# Side-chain requirements of a minibinder against a stress-response A/B barrel protein

The site considered here, on a bacterial stress-response A/B barrel domain-containing protein, poses a problem of mixed chemistry. Its helices place charged side chains directly beside aliphatic ones, while the neighboring strands offer further nonpolar surface interspersed with hydrogen-bonding groups. A binder has to cover the hydrophobic parts while compensating any polar group that it removes from water.

Target sequence: MVRHIVFMKFPDFSLAQIAKEKLLSMKDNIEVLQDIEVGIDFSRSERSYDLALVTTFASKEDLEAYRIHPYHQNEIVAWLKKQGTETKVVDYEI

Starting sequence of the 88-residue minibinder: SNAEEEEARRVAQEAHLRVLLIMLREARRLERDEGVEDKEEIKRRVKALGMRKAREMMAEIKTGRMRELLAEYAEGFDESVDLLFFDV

Predicted starting complex, target first:
Amino acid sequence: MVRHIVFMKFPDFSLAQIAKEKLLSMKDNIEVLQDIEVGIDFSRSERSYDLALVTTFASKEDLEAYRIHPYHQNEIVAWLKKQGTETKVVDYEI
Amino acid sequence: SNAEEEEARRVAQEAHLRVLLIMLREARRLERDEGVEDKEEIKRRVKALGMRKAREMMAEIKTGRMRELLAEYAEGFDESVDLLFFDV
Repeated sequence: MVRHIVFMKFPDFSLAQIAKEKLLSMKDNIEVLQDIEVGIDFSRSERSYDLALVTTFASKEDLEAYRIHPYHQNEIVAWLKKQGTETKVVDYEI
Repeated sequence: SNAEEEEARRVAQEAHLRVLLIMLREARRLERDEGVEDKEEIKRRVKALGMRKAREMMAEIKTGRMRELLAEYAEGFDESVDLLFFDV
């Protein structure tokens, strides 16, 4: 089991709710995605990012399949990149 | 026909995904095995590999429609590489 966590920061915090809806849509469109959680930060401190994406995959190979998946690339990554989103990632085995 | 067009698109998409996977794994190899830290150097080398693999696939394709679809993929290649390196 592999967990993939991404923290996101947007130029405009109002984008977080739109991003959350798009990210959650991956569950029904990316078969290798076992579990997904998306949370929007409520603390709003200077150190805070805006959103956390937490995903679970059966294997490192399934995470690779997720990264290159057309839905992920064309519907999710392309949009987030266009908005100027900043991301940081942690991947680990569980 | 629509059936021929649909099949050609399916095969071209499969080839595109194979090239993306090759590129993703090469990026990991450069970082992990060769210790390359410069992200722009990794992107440059991965792009060169991906373009070479795409050209090899186009040289092996006998149908004109399939070759056209892979050429369209090649035109959007820089964006595909940039998206691959955007962490989500």

All structures and binding effects described here are computed, not measured. Each variant is compared with the parent, meaning the best design up to that point.

The starting binder meets the target in two regions. On its first helix, L17, L20, L21, L24, R25 and R28 lie along target E64, R67, I68 and P70. At its C-terminal end, L83 of the third helix rests on target Q73, V77 and A78, and a tail of F86, D87 and V88 contacts both helical and strand residues of the target.

## The C-terminal tail and the edge of the first helix

The first variant combines L21F, S80T and D87L, which are predicted to hurt binding severely. In the parent, binder L21 lies against target E64, binder S80 only grazes target Q73, and binder D87 makes a backbone hydrogen bond to target T87 while touching V89 on the same strand. The variant cannot be placed reliably on the target, so the loss cannot be traced to any one contact.

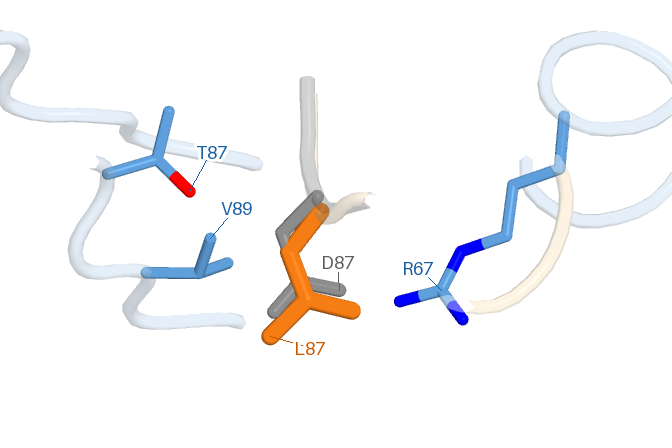
The D87L change beside target R67, T87 and V89, with the old side chain in gray, the new one in orange and target residues in blue. In every panel, a dashed line is a polar contact in that particular model; only those that persist from model to model count as bonds in the text.

The expectation for F86M is that it strengthens binding. Methionine keeps the phenylalanine's contacts with target V77, L80, K81 and T85 and gives up the one with target T87, while binder D82 comes to rest against target K81. A flexible, unbranched chain plausibly fits this surface more easily than a rigid ring. This variant becomes the parent.

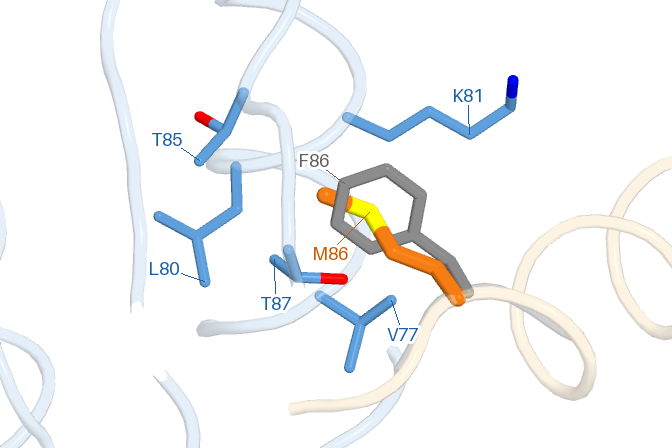
The F86M change among target V77, L80, K81, T85 and T87.

Per the model, V88I probably impairs recognition of the target. The terminal residue keeps its backbone hydrogen bonds to target H4, Y66 and H72, but trades packing against H72 for contact with target T87. The backbone hydrogen bond to that threonine passes from binder D87 to M86, which loses target L80 and T85. One added carbon thus seems enough to displace the tail.

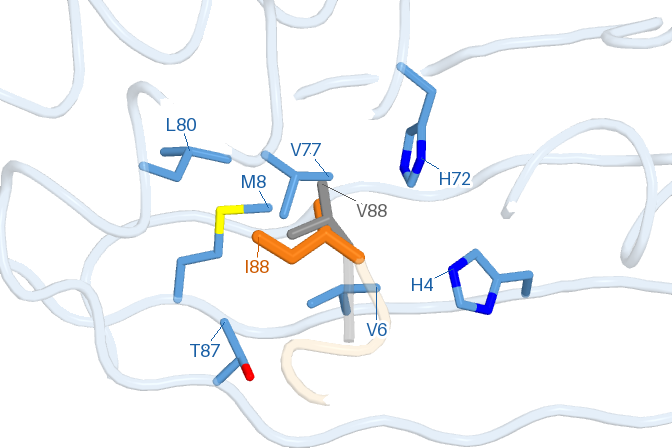
The V88I change with target H4, H72, V77, L80 and T87.

The modeled complex suggests that R28Q leaves binding about where it is in the parent. Arginine on the binder's first helix forms a salt bridge with target E64 but also lies near the positive charge of target R67, whereas glutamine hardly reaches either. An attraction and a repulsion are removed together and may roughly cancel. The parent is retained.

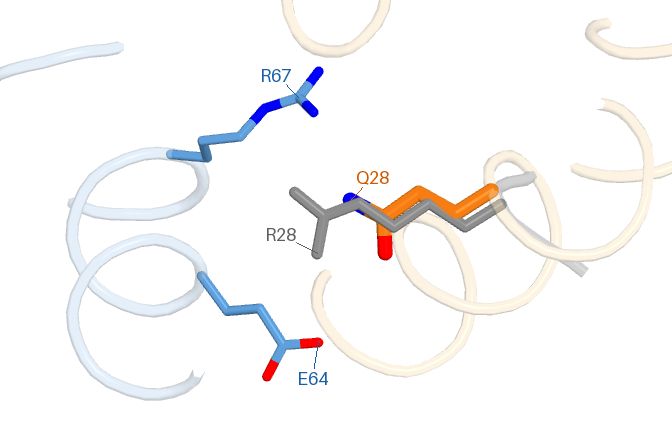
The R28Q change opposite target E64 and R67.

## The helical leucines and the terminal residues

The predicted outcome of Q13A, L24V and D87N together is a greatly destabilized complex. No dependable bound structure emerges. In the parent, binder Q13 skims target P70, binder L24 covers target E64 and R67, and binder D87 forms a salt bridge with that arginine. Valine has less reach than leucine and asparagine lacks the aspartate's charge, so either could contribute.

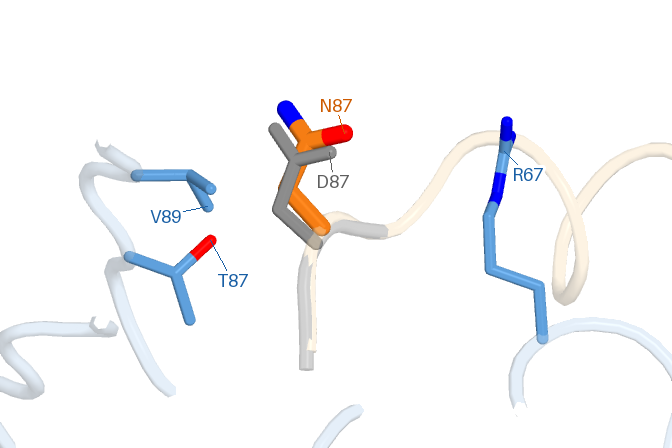
The D87N change near target R67, T87 and V89.

In the variant carrying L17V and L24M, the computed association with the target is weaker than in the parent. Binder L17 lies on target I68 and P70, but valine only brushes I68. Methionine at binder position 24 keeps target E64 and R67 and adds I68, while binder L21 and L83 gain contact with target I68 and K81, respectively. These additions bring no net benefit, perhaps because the shorter residue at position 17 uncovers nonpolar surface.

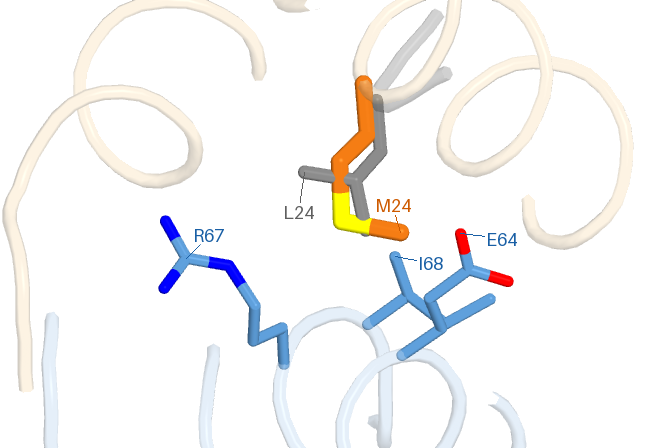
The L24M change against target E64, R67 and I68.

Evaluated alone, V88Y is predicted to hurt binding severely. The parent's valine sits among target H72, V77 and L80, while the tyrosine variant has no trustworthy placement. Since isoleucine is already unfavorable here, a reasonable inference is that the much larger ring cannot fit without disturbing the tail.

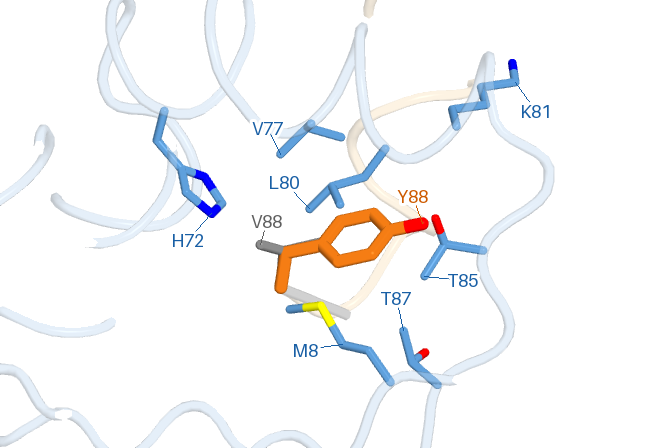
The V88Y change with target M8, H72, V77, L80 and T87.

The pair L83M and D87L is expected to weaken binding greatly. Binder L83 ordinarily rests on target Q73, V77 and A78, and leucine at binder position 87 cannot reproduce the salt bridge to target R67. D87L has now appeared in two heavy losses, which casts suspicion on it, but the bound arrangement is too uncertain to clear L83M.

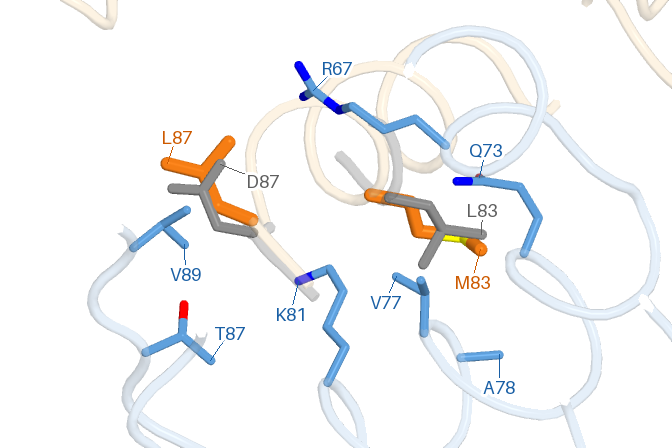
The L83M and D87L changes with target R67, Q73, V77, A78 and V89.

According to the model, L24R, R28K and L83R together probably impair recognition to a large degree. Lysine preserves the charge at binder position 28, but the arginines replace leucines that lie against target E64 and R67 in one case and Q73, V77 and A78 in the other. Positive charge beside target R67 or over nonpolar surface could be costly, although there is no reliable complex in which to check this.

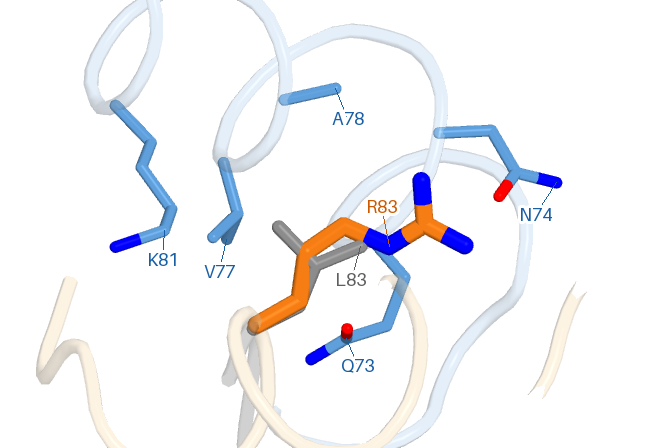
The L83R change beside target Q73, V77, A78 and K81.

## The first helix along target E64 to P70

The modeled complex indicates that Q13F with L17Q tightens binding relative to the parent. At binder position 13, phenylalanine settles onto target P70, which glutamine scarcely reaches. At position 17, glutamine exchanges leucine's packing against target I68 and P70 for a hydrogen bond to the I68 backbone. Aromatic rings pair well with proline, so the changes may be complementary, one taking over the nonpolar contact as the other adds a polar one. Both are carried forward alongside M86.

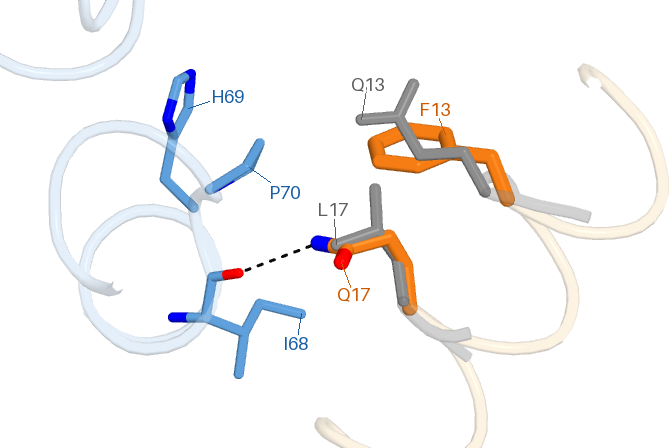
The Q13F and L17Q changes with target I68, H69 and P70.

For F13A, R25K and M86V, the computed outcome is a much less stable complex. Alanine loses the contact with target P70. Lysine, although still positive, keeps neither the arginine's salt bridge nor its close packing with target E64. Valine holds target V77 and K81 but no longer reaches L80 or T85. Each shorter side chain gives something up, and their shares of the loss cannot be separated.

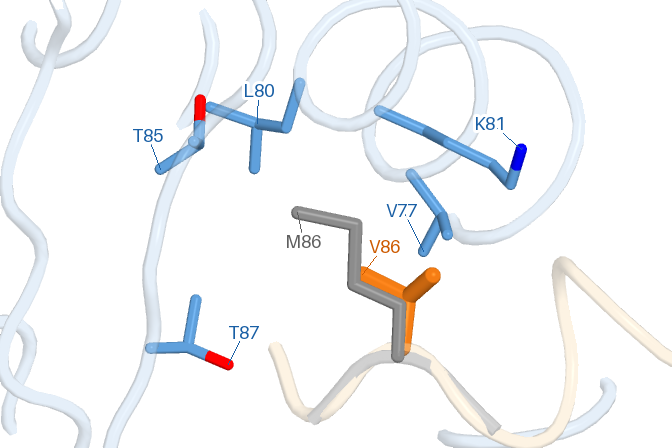
The M86V change among target V77, L80, K81, T85 and T87.

With L21A and L84I, the predicted association is far weaker than in the parent. Alanine withdraws from target E64, and binder R25 also loses its packing and salt bridge there, suggesting that L21 helps position the arginine one turn away. Isoleucine loses the backbone hydrogen bond that binder L84 makes to target R67, possibly because branching near the main chain alters the local geometry. Binder V88 also ceases to pack against target H72.

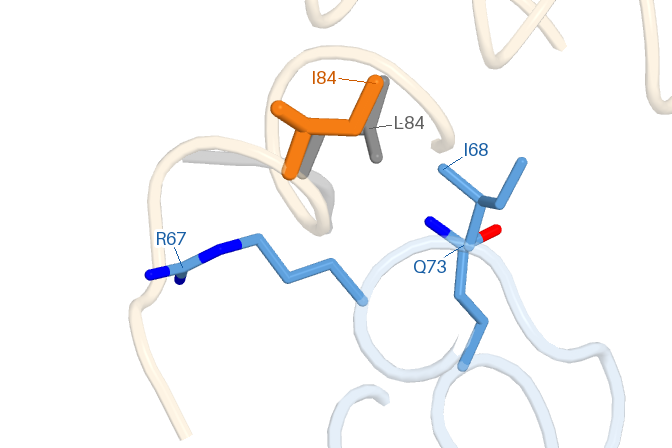
The L84I change near target R67, I68 and Q73.

## The tail's hydrogen bonds and the charged contacts

Evaluation of V88Q predicts severe harm to binding. The backbone hydrogen bonds to target H4, Y66 and H72 persist, but packing shifts from target H72 to T87, as it does with isoleucine. Binder D87 loses its backbone hydrogen bond to target T87, and binder M86 loses target T85. Glutamine probably adds the cost of a polar amide beside target V77 and L80 to that of excess length.

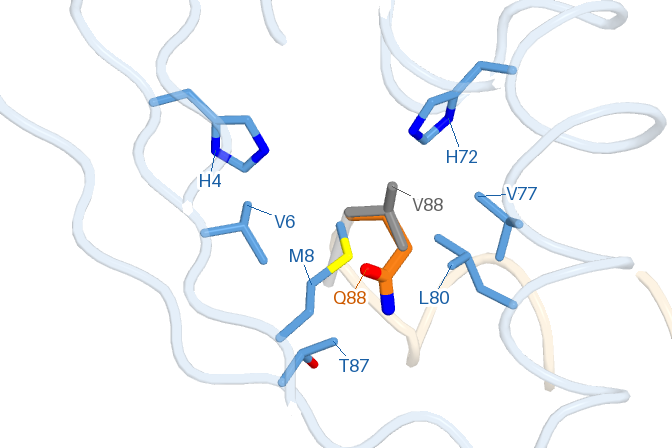
The V88Q change with target H4, H72, V77, L80 and T87.

R25Q combined with V88I is expected to weaken binding greatly. Glutamine gives up the salt bridge to target E64, and with isoleucine at the terminus binder M86 again leaves target L80 and T85. The backbone hydrogen bond from binder L84 to target R67 also disappears. The penalty exceeds that of V88I alone, which points to a contribution from R25, although the two comparisons involve different parents.

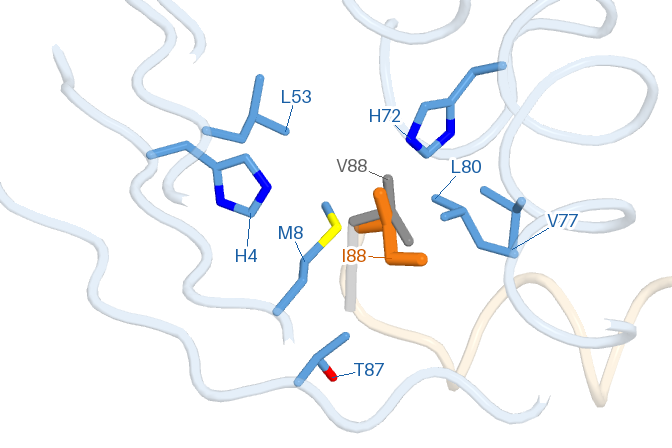
The V88I change with target M8, L53, H72, V77, L80 and T87.

Per the model, D87T with V88Y probably impairs recognition severely. The binder's new threonine hydrogen bonds to target T87 but lacks the salt bridge to target R67 and the contact with target V89. Tyrosine reaches target M8, T85 and T87 while ceasing to pack against H72, and binder M86 loses target L80 and T85. Neither the ring's wider reach nor a new salt bridge from binder D82 to target K81 appears to compensate for the rearranged tail.

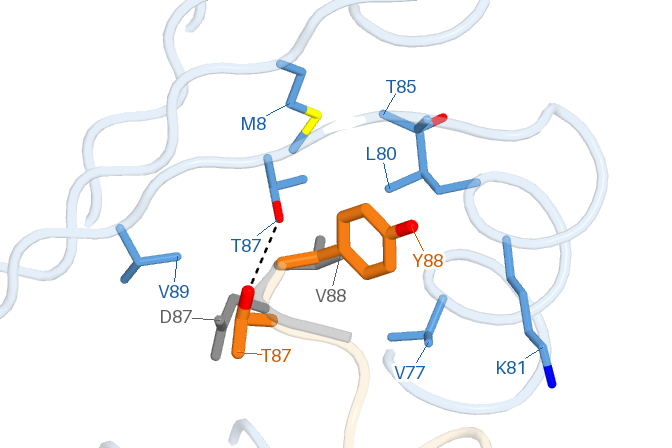
The D87T and V88Y changes with target M8, V77, L80, T85, T87 and V89.

Modeled in the parent that now carries F13 and Q17, R28Q again makes no appreciable difference to binding. The attraction to target E64 and the repulsion from target R67 vanish together as before, and binder L24 gains contact with target I68 without evident net benefit. The parent stays as it is.

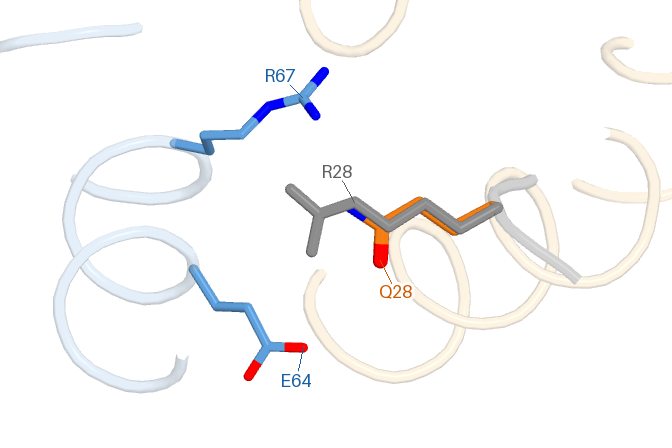
The R28Q change beside target E64 and R67.

The predicted effect of L20K, D82H and D87A is a strongly destabilized complex. Lysine remains against target I68 and adds hydrogen bonds to its backbone and to target Q73, while histidine largely loses the contact with target K81. Alanine preserves the backbone hydrogen bond to target T87 and the packing with target V89, but not the salt bridge to target R67. That missing charge is a plausible cause, though the cost of desolvating lysine may also matter.

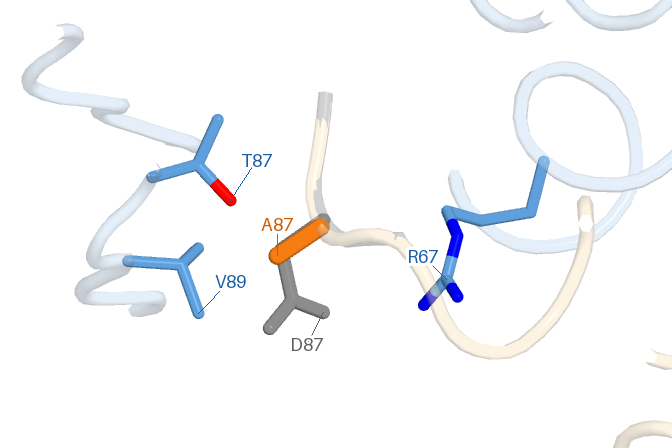
The D87A change near target R67, T87 and V89.

## The periphery of the interface

In the variant with R28Q, I61L and F85M, the computed association is stronger than in the parent. Glutamine again makes only marginal contact with target E64 and R67, and binder positions 61, in a loop, and 85, in the third helix, have no persistent target contact before or after. Elsewhere, binder L24 gains target I68 and binder L84 gains target Q73. Because R28Q alone is neutral, an indirect effect of the other changes seems likely, but the contacts do not establish one. All three are carried forward.

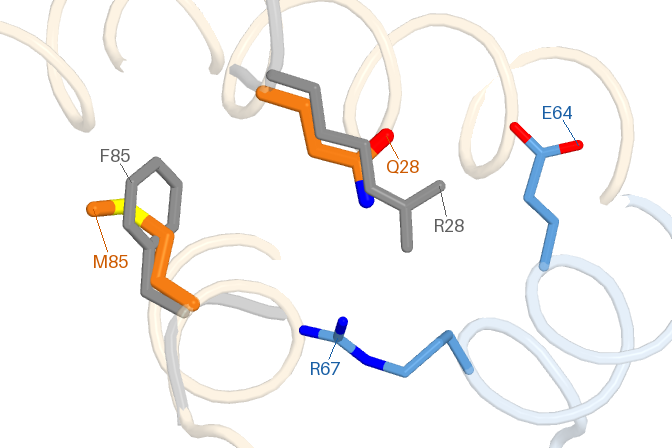
The R28Q and F85M changes, shown with target E64 and R67.

The expectation for Q17H is that it weakens binding. Histidine lies against target I68 but loses glutamine's hydrogen bond to that residue's backbone, and a new contact between binder L21 and target I68 does not make up the difference. The flexible amide probably presents its donor at an angle that the ring cannot match, and the parent keeps Q17.

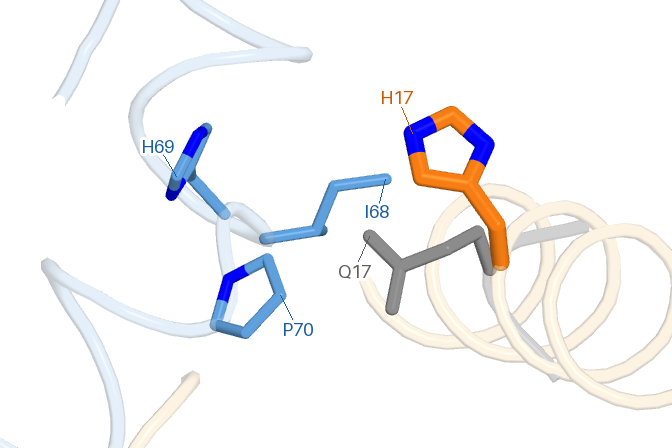
The Q17H change with target I68, H69 and P70.

## The interface as a whole

The best design of the series carries Q13F, L17Q, R28Q, I61L, F85M and F86M, and is predicted to bind far better than the start.

Its sequence: SNAEEEEARRVAFEAHQRVLLIMLREAQRLERDEGVEDKEEIKRRVKALGMRKAREMMAELKTGRMRELLAEYAEGFDESVDLLMMDV

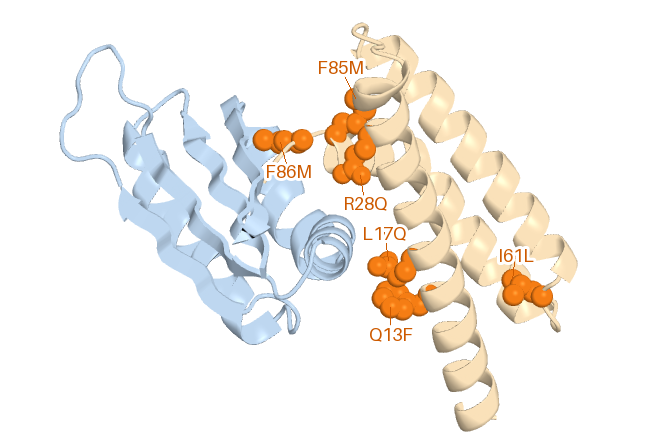
The whole final complex, with the target in pale blue, the binder in pale orange and side chains that differ from the start as orange spheres.

The predictions favor a binder whose tail fits closely, and the clearest evidence comes from single changes there. Binder position 88 is best served by a small, nonpolar valine against target H72, V77 and L80, with its backbone bonded to target H4, Y66 and H72. Isoleucine, glutamine and tyrosine all fare worse. Position 86 favors methionine over phenylalanine. Aspartate appears preferred at binder position 87, where it pairs with target R67, since every variant that replaces it fares much worse, though always with other changes present.

On the first helix, the predictions favor an aromatic residue at position 13 over target P70, together with glutamine at 17 bonding to the backbone of target I68. Combined changes also support, less directly, keeping arginine at 25 opposite target E64 and leucines at 20, 21, 24, 83 and 84. Position 28, near target charges of both signs, accepts neutral glutamine. The modeled preferences argue against enlarging the terminal residue, removing the salt bridges of binder R25 and D87, and replacing those leucines with shorter or positively charged side chains, even where a variant gains contacts in return.